# Side-chain swaps in a minibinder against the KstR2 C-terminal domain

The surface covered by the binder was a largely helical face of an HTH-type transcriptional repressor KstR2 C-terminal domain-containing protein from Bacillota, where aromatic and aliphatic side chains lay among charged ones. A 91-residue minibinder met this face with two helices, helix 1 supplying most of the contacts.

Target sequence: MQANNMYQSPTNKLQAIIKDFVKVFDIYKPQISVFYQENIYLKQTYESLIKEKRDRFKQLIFQTIQEGKANGEFRQDLPVEITGMAILGMVNWTYKWYQQTGKYSIEEISDIFVDLILHAILQQDINSHAYESILVDKG

Starting binder sequence: SDALAAEIVITFAQAMDKMLEFLRLDHQINEAEDRIANSDDDDEIEKYQALRKQYIAQKEQVSKELAALMAKLSELFAEVRRERERERARQ

Computed backbone of the complex, before any changes:
């Protein structure tokens, strides 16, 4: 347990989650797209089941962000929920526009997503900011 | 039909559970690899090498189960399309 200052553990965990999630969209795009586009809504009980599973994915992201803030890897001024929803929005939107015959592979796209996200959320030296943050984390 | 739609939703929910399990196993594999790389205790190294093997095997099984669930979804969606085609033919 020499990893108490392994700030990259939440960072590595987030990278892995993003890459795995994006890869699943690539492999199973037809099934995922049809399920969401067909709007196969059933009785309220079935709708609640799907929401429960979505909430579990959401909480995994939120907890990872919380851990990175707690250990100093991620910016303190970022609200956990809004940041997590932004990441999920970016990744989830891929099913709408990604084409396997496109210019970029799914691996390249996931690397670009990780790069964009980490540049936005990693704790940075104050003198590296393009502007001073006015964000307030309200809990 | 209600039964077909229910089976689709349940199957998709099961697939979501398998995706979550896949993510957990990936984390456990990475943790085991870190323990192996950073330990100077032969017993600890041997323990985490064994755990890593177990987690990899479990991840392979989860991947097969996910693929089977996704194949089942494809069959169910195909049945939805056939049902809709039969209904249009009657009109």
């Amino acid at each position: 347990m020499q990893a108490n200052n392994m700030y990259q553990s939440p960072t590595n965990k987030l990278q892995a989650i993003i890459k795995d999630f994006v890869k699943v969209f690539d492999i199973y795009k037809p099934q995922i797209s049809v399920f969401y586009q067909e709007n196969i809504y059933l009785k309220q009980t079935y709708e609640s089941l799907i929401k429960e599973k979505r909430d579990r994915f959401k909480q995994l992201i939120f907890q990872t962000i919380q851990e990175g803030k707690a250990n100093g890897e991620f910016r303190q001024d970022l609200p956990v929920e809004i940041t997590g929803m932004a990441i999920l929005g970016m990744v989830n939107w891929t099913y709408k526009w990604y084409q396997q015959t496109g210019k970029y592979s799914i691996e390249e796209i996931s690397d670009i997503f990780v790069d964009l996200i980490l540049h936005a959320i990693l704790q940075q030296d104050i003198n590296s900011h393009a502007y001073e943050s006015i964000l307030v984390d309200k809990g | 039909s209600d039964a077909l739609a229910a089976e689709i939703v349940i199957t998709f929910a099961q697939a979501m559970d398998k995706m979550l399990e896949f993510l957990r196993l990936d984390h456990q594999i990475n943790e085991a690899e870190d323990r192996i790389a950073n330990s100077d205790d032969d017993d600890e190294i041997e323990k985490y090498q064994a755990l890593r093997k177990q987690y990899i095997a479990q991840k392979e099984q989860v991947s097969k189960e996910l693929a089977a669930l996704m194949a089942k979804l494809s069959e169910l969606f195909a049945e939805v399309r056939r049902e809709r085609e039969r209904e249009r033919a009657r009109q």

All structures and effects described here were predicted, and none came from a binding measurement. Every swap was made in the binder, and each mutant was compared with the baseline, the best design up to that point.

## Helix 1 beside target Asp20

Binder Phe22, which lay against target Asp20, was swapped to His. Predicted affinity fell sharply, and no reliable binding pose emerged. The smaller, more polar ring may have given up useful packing, although the contact with Asp20 alone did not explain so large an effect.

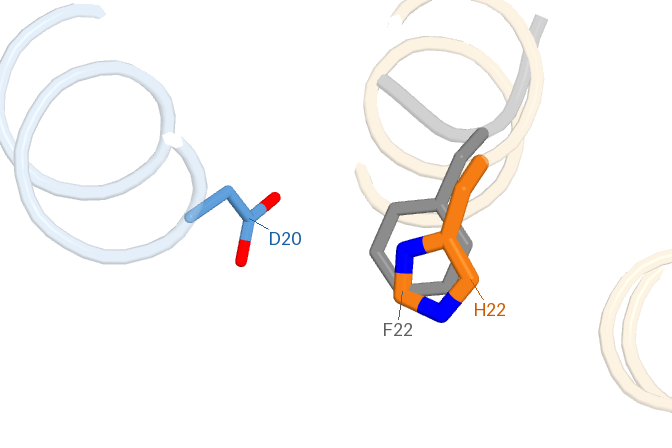
Phe22 to His, overlaid on the baseline pose beside target Asp20, with the old side chain gray, the new one orange and the target residue blue. Each close-up shows one of several predicted models, with close polar atoms joined by dashes; only those that persist from model to model count as bonds in the text.

The swap of Leu23 to Phe changed the neighboring residue, which touched target Asp20 and Phe57. Predicted affinity rose, and this mutant became the baseline. The ring kept both contacts and also reached target Phe21, Val24 and Leu60, probably filling that hydrophobic patch more completely.

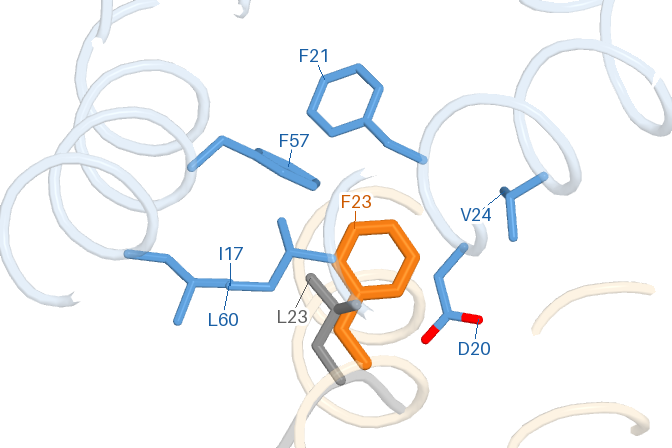
Leu23 to Phe among target Asp20, Phe21, Val24, Phe57 and Leu60.

## The surface around target Phe35

Earlier in helix 1, Phe12 rested on target Ile32 and Phe35 and was swapped to Thr. The change was predicted to be severely damaging, leaving the binder without a well-defined placement. A short, polar side chain presumably could not cover the nonpolar surface that the ring had buried.

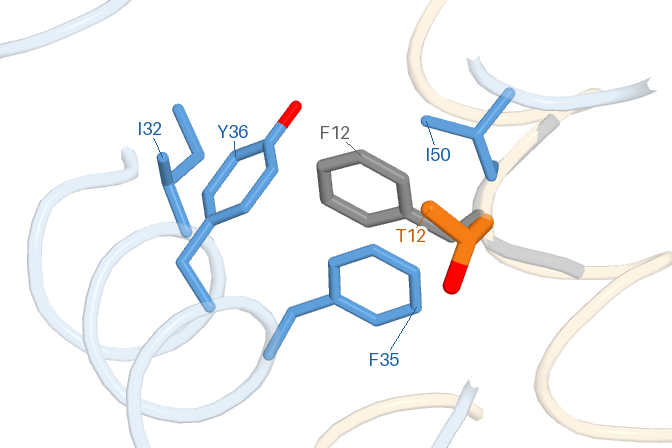
Phe12 to Thr, overlaid on the baseline pose, with target Ile32, Phe35, Tyr36 and Ile50.

Another mutant combined Phe12 to Leu, at the same site, with Glu31 to Asp and Arg84 to Met. Binder Glu31 had touched target Tyr7 and Gln8, while Arg84 on helix 2 had formed a salt bridge with target Glu38. Predicted affinity fell steeply, and the complex could not be modelled with confidence. Loss of either the ring or the charge pair could have contributed, but the swaps were not separated.

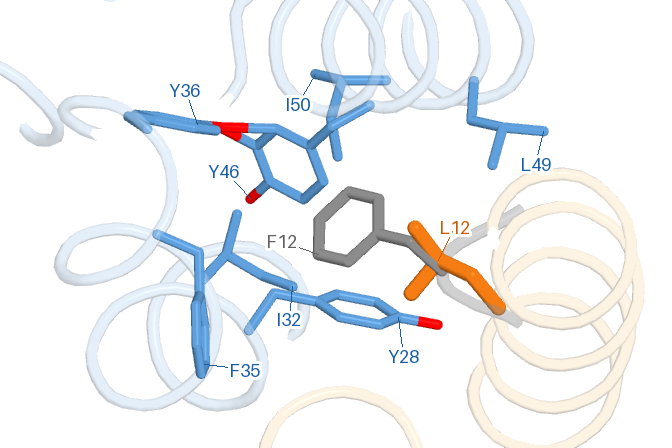
Phe12 to Leu near target Ile32, Phe35, Tyr36 and Ile50.

Phe77 of helix 2 lay across target Gln31, Val34 and Phe35. Phe77 to Asp was made together with Glu31 to His, beside target Tyr7 and Gln8, and Arg84 to Lys, opposite target Glu38. The set was predicted to be highly damaging and gave no dependable pose. A carboxylate against nonpolar side chains seemed the likeliest cause, since burying a charge strips it of water.

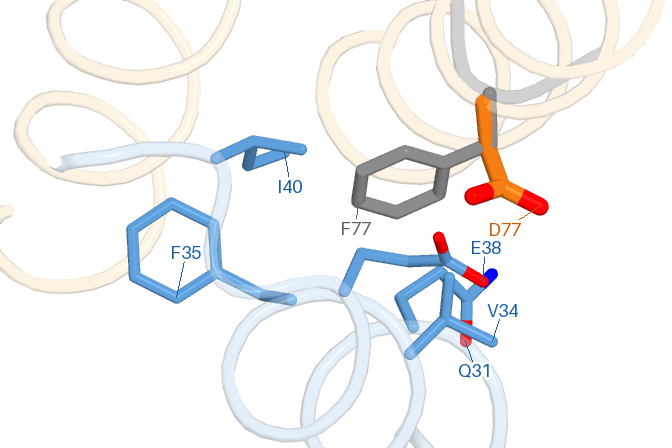
Phe77 to Asp, overlaid on the baseline pose, with target Gln31, Val34 and Phe35.

## The margins of helix 1

Binder Asp26, which sat against the likewise negative target Asp20, was swapped to His. This was predicted to be advantageous and was carried forward. His26 formed a hydrogen bond to Asp20, although binder Phe22 lost a contact with target Val24. Replacing charge repulsion with a polar partnership probably accounted for the gain.

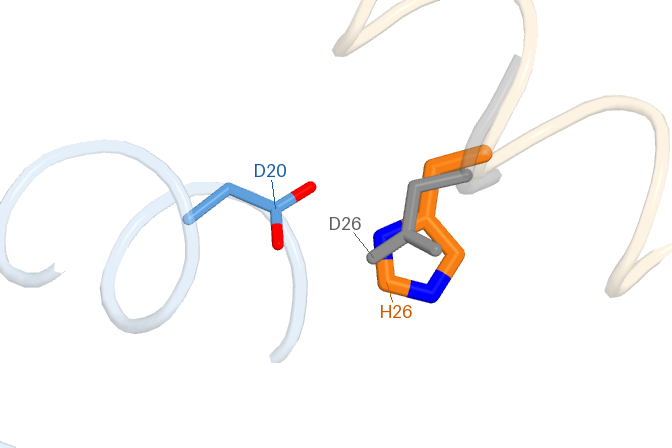
Asp26 to His beside target Asp20.

Ala5 to Gln and Arg24 to Trp altered two helix 1 residues that had no consistent contact with the target. Predicted affinity was essentially unchanged, so the baseline was retained. Gln5 only grazed target Leu42 and Lys43, Trp24 found no steady partner, and binder Asn30 gained a contact with target Gln8. Extra bulk at these margins apparently buried little surface.

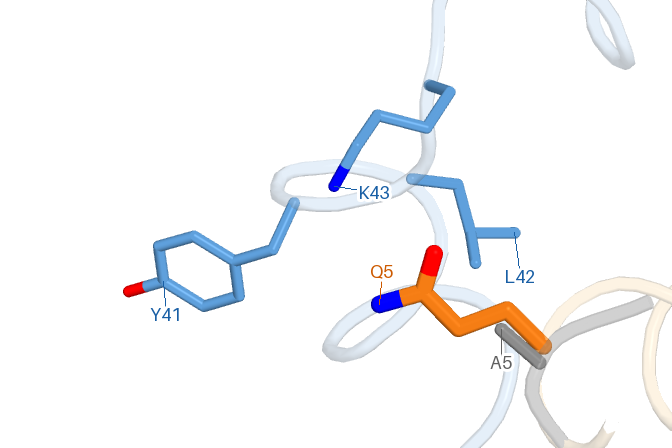
Ala5 to Gln near target Tyr41, Leu42 and Lys43.

## The nonpolar faces of both helices

Phe77 to Lys, made alone, returned to the helix 2 contact with target Gln31, Val34 and Phe35. A large fall in predicted affinity followed, with no convincing bound arrangement. Since mutants bearing either charge here had fared poorly, the site appeared to need a nonpolar side chain.

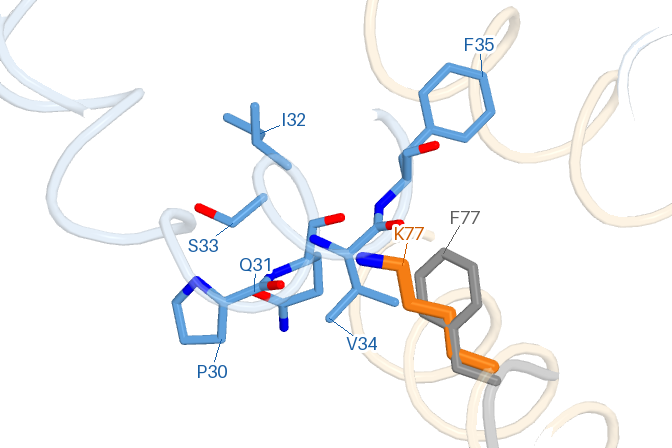
Phe77 to Lys, overlaid on the baseline pose, with target Gln31, Val34 and Phe35.

Two turns back along helix 2, Met70 nestled against target Tyr28 and Gln31 and was swapped to Tyr. This was predicted to be very damaging, and the binder's position became uncertain. A rigid ring may not have fitted a space to which flexible methionine could adapt.

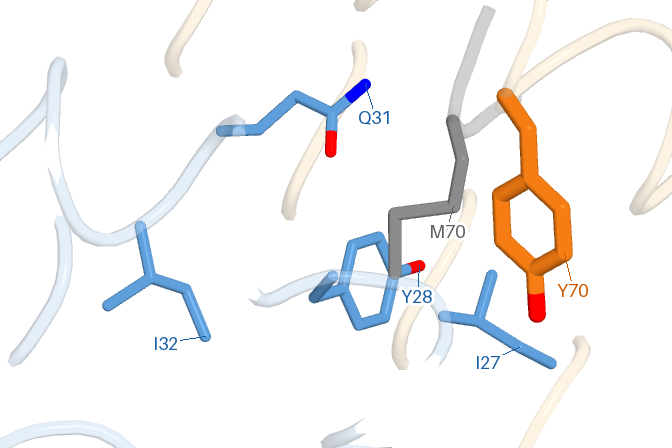
Met70 to Tyr with target Ile27, Tyr28, Gln31 and Ile32.

Met19 to Glu and Leu20 to Phe were paired on helix 1, where Met19 had touched target Val24 and Phe57, and Leu20 had touched target Arg56 and Phe57. Predicted affinity fell far below the baseline, and no trustworthy pose was obtained. A buried charge at position 19, crowding at position 20, or both could have been responsible.

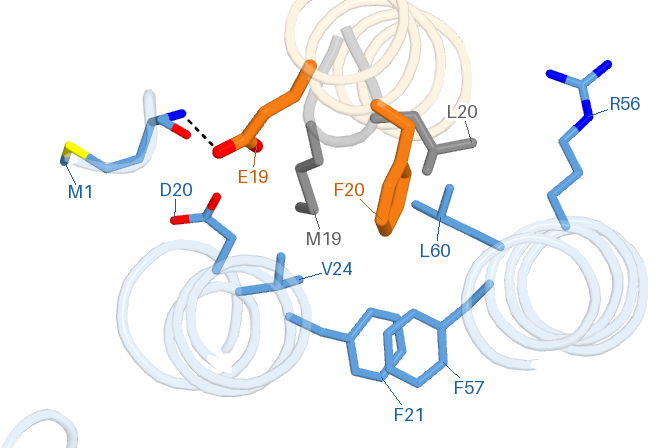
Met19 to Glu and Leu20 to Phe near target Val24, Arg56, Phe57 and Leu60.

Leu20 to Glu, again facing target Arg56 and Phe57, was combined with Val80 to Ile, at a helix 2 position that skimmed target Tyr41. The pair was predicted to be strongly damaging, with the binding mode unresolved. Any attraction between glutamate and target Arg56 may have been outweighed by lost packing on Phe57, although the Val80 swap could not be excluded.

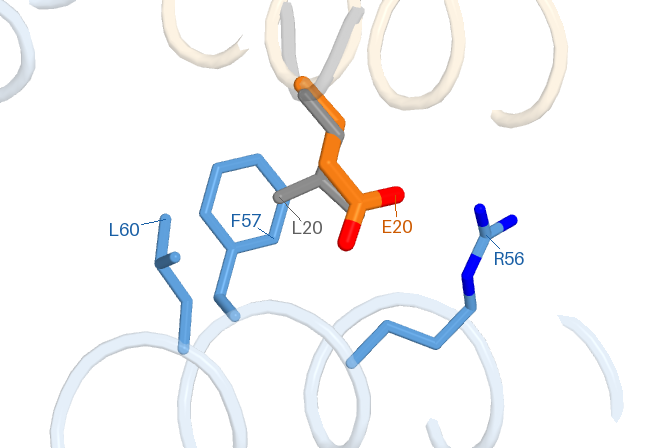
Leu20 to Glu, overlaid on the baseline pose, with target Arg56, Phe57 and Leu60.

The next mutant carried Val9 to Asp, Arg24 to Lys and Glu31 to Ser, all in helix 1. Val9 had sat among target Leu42, Tyr46 and Ile50, whereas Arg24 lacked a stable partner and Glu31 only brushed target Tyr7 and Gln8. Predicted affinity fell markedly, and the binder could not be placed reliably. Introducing a charge into the hydrophobic cluster around Val9 was the most plausible reason.

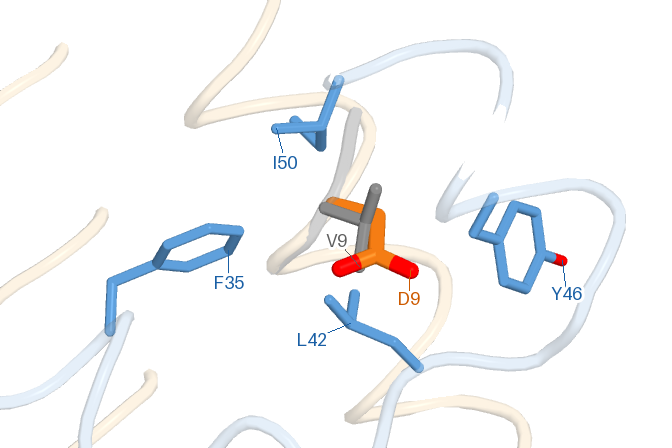
Val9 to Asp, overlaid on the baseline pose, with target Phe35, Leu42, Tyr46 and Ile50.

## Charged target residues and their neighbors

Phe23 to Val was made with Val80 to Arg. The ring had contacted target Asp20, Phe21, Val24, Phe57 and Leu60, while Val80 scarcely reached target Tyr41. Predicted affinity rose, and both swaps entered the baseline. Arg80 formed a salt bridge with target Glu38, Val23 gave up target Val24 and Phe57, and binder Asn30 picked up target Gln8. The new charge pair may have more than offset the reduced packing, but neither swap was tested alone.

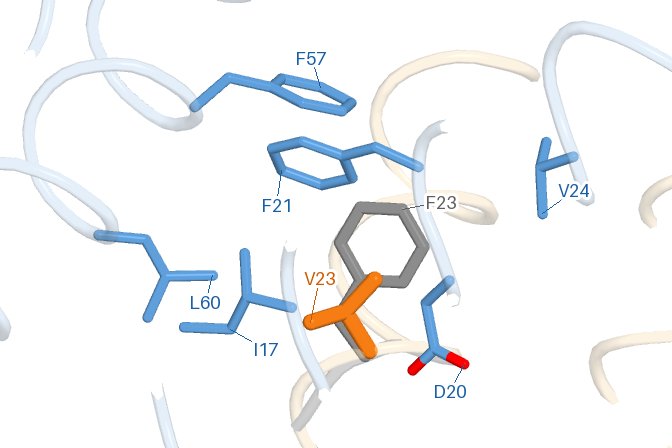
Phe23 to Val among target Asp20, Phe21, Val24, Phe57 and Leu60.

Asp2 to Trp and Asn30 to His lay far apart on helix 1, where Asp2 had made a salt bridge with target Lys43 and Asn30 had touched target Gln8. Together they were predicted to be severely damaging. Trp2 leaned on Lys43 without a charge pair, and His30 moved to target Tyr7. Target Gln8 exchanged binder His27 for Glu31, and binder Val23 lost target Leu60. The missing salt bridge or these wider shifts might have caused the fall.

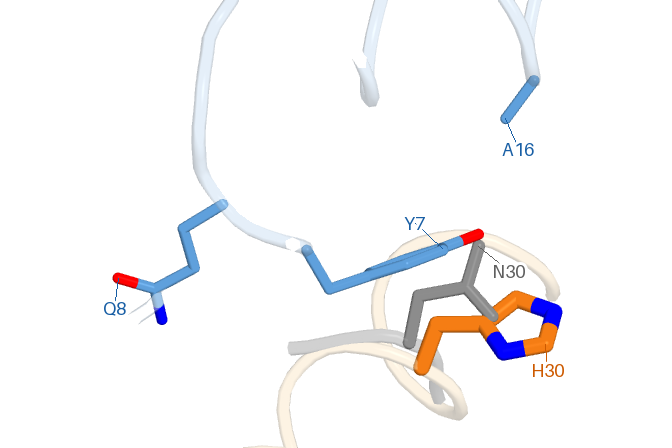
Asn30 to His with target Tyr7, Gln8 and Ala16.

Phe12 to Leu, against target Ile32 and Phe35, recurred alongside Asp17 to Tyr and Ala67 to Tyr. Asp17 had formed salt bridges with target Lys53 and Arg56, and Ala67 on helix 2 had lightly touched target Tyr28. The fall in predicted affinity was large, and no clear pose remained. Removal of the ring and of the negative charge were both plausible causes, as was the added bulk at position 67.

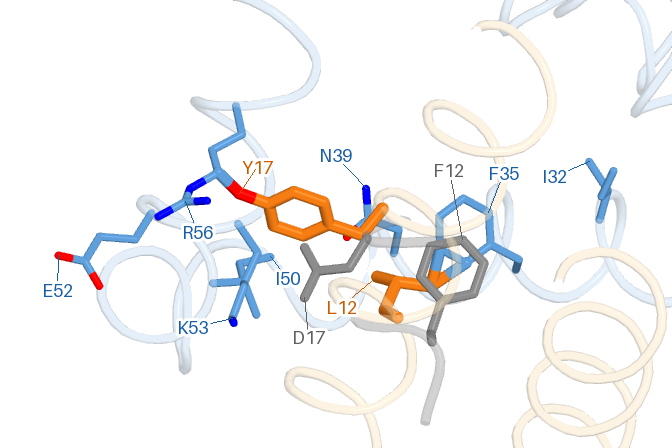
Phe12 to Leu and Asp17 to Tyr with target Ile32, Phe35, Lys53 and Arg56.

Phe22 to His was then repeated in the current baseline, where the phenyl ring still rested on target Asp20. Predicted affinity fell, though less steeply than before. His22 made a hydrogen bond to Asp20, and neighboring contacts shifted, with binder Val23 trading target Leu60 for Ile17. The bond apparently did not repay the change in packing.

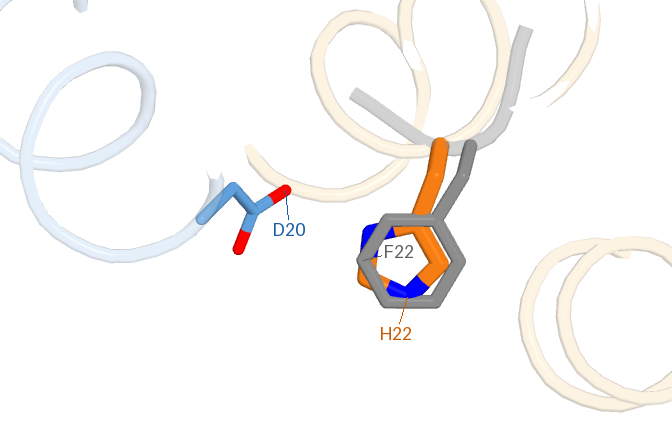
Phe22 to His beside target Asp20.

## The outer stretches of helix 1

Ala6 to Leu changed a residue touching target Tyr46, and the accompanying His26 to Phe changed the hydrogen-bond partner of target Asp20. This mutant was predicted to be highly damaging. Both new side chains kept those neighbors, but the hydrogen bond disappeared, as did the salt bridge from binder Asp2 to target Lys43 and the contacts of binder Leu20 and Val23 with target Leu60. Covering a carboxylate with a ring that offered no donor was a likely cost.

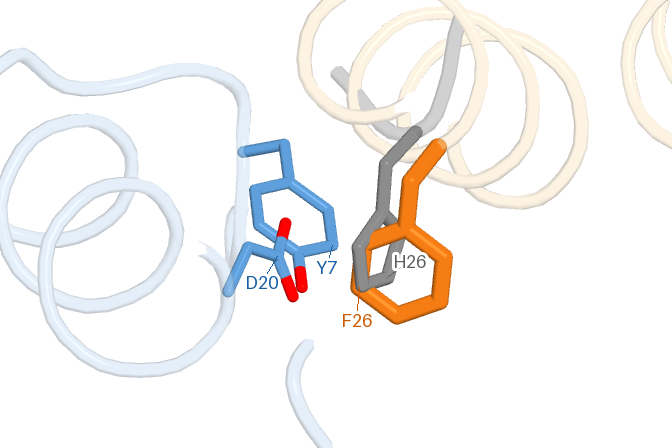
His26 to Phe with target Tyr7 and Asp20.

Val23 to Leu, His27 to Ala and Asn30 to Ala occupied successive helical turns. Val23 had touched target Asp20, Phe21 and Leu60, His27 had met target Gln8 and Lys13, and Asn30 had also met Gln8. The combination was predicted to be advantageous and became the baseline. Leu23 regained target Phe57, Ala27 lay against target Lys13 and Ile17, and Ala30 against target Asn12. Binder Arg24 and His26 also reached target Leu60 and Ala16, respectively, and binder Asp34 formed a hydrogen bond to target Asn12. The small alanines may have let the helix settle closer while leucine filled the patch, although their separate contributions were unknown.

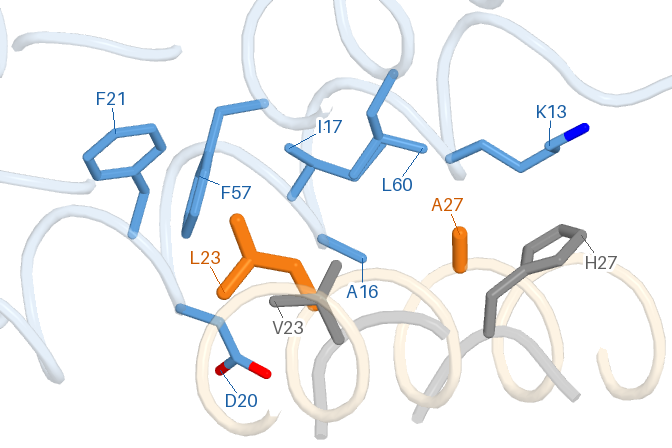
Val23 to Leu and His27 to Ala with target Lys13, Ile17, Asp20, Phe21, Phe57 and Leu60.

Ala6, still against target Tyr46, was swapped to Phe. This was predicted to be tolerated, with affinity about level, and was not carried forward. The ring touched only Tyr46, suggesting room for bulk but little reward. That tolerance also pointed toward position 26 as the source of the loss in the earlier Leu6 and Phe26 mutant.

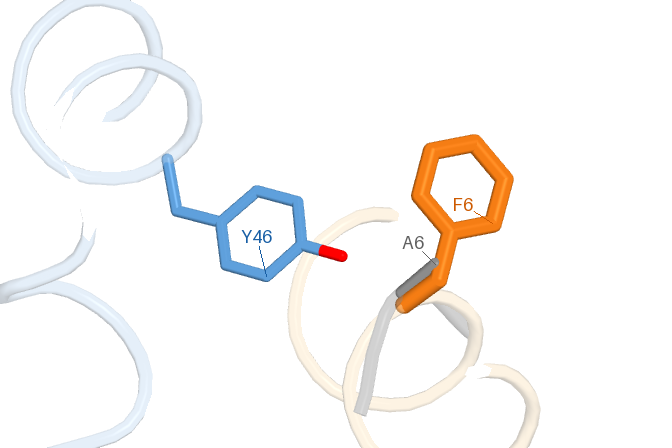
Ala6 to Phe beside target Tyr46.

## The interface as a whole

The best design differed from the start by Asp26 to His, His27 to Ala, Asn30 to Ala and Val80 to Arg, position 23 having returned to leucine. Its predicted affinity was far higher than that of the starting binder, and its interface was modelled with confidence.

Final binder sequence: SDALAAEIVITFAQAMDKMLEFLRLHAQIAEAEDRIANSDDDDEIEKYQALRKQYIAQKEQVSKELAALMAKLSELFAERRRERERERARQ

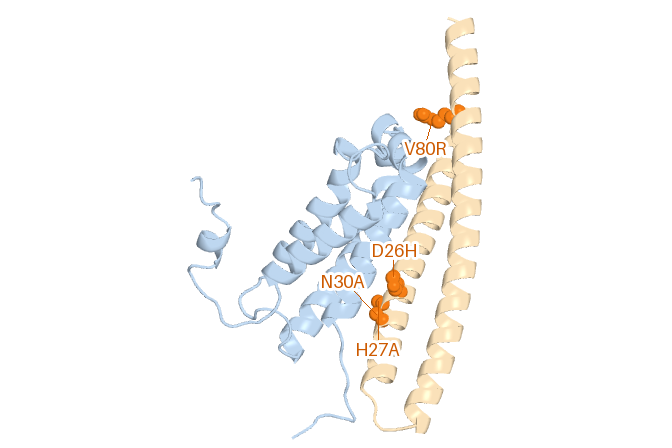
The final complex, with the target pale blue, the binder pale orange and the side chains that differ from the start as orange spheres.

The predictions favored a continuous nonpolar binder face: Val9, Phe12 and Phe77 around target Phe35; Met16, Met19 and Leu20 around target Phe57; and flexible Met70 against target Tyr28. Phenylalanine was preferred to histidine at binder position 22. Position 23 accommodated several hydrophobic side chains, with phenylalanine ahead of leucine in the only isolated comparison.

Around that face, they favored complementary polar groups: a hydrogen-bonding histidine at binder position 26 for target Asp20, Asp17 for target Lys53 and Arg56, and Arg80 and Arg84 for target Glu38. Small residues suited positions 27 and 30, although support for these and for the salt bridges came from combined swaps. The predictions argued against charges within the nonpolar face, a smaller residue at position 12, tyrosine at position 70, and an acid facing target Asp20. Larger side chains at positions 5, 6 and 24 brought no predicted benefit.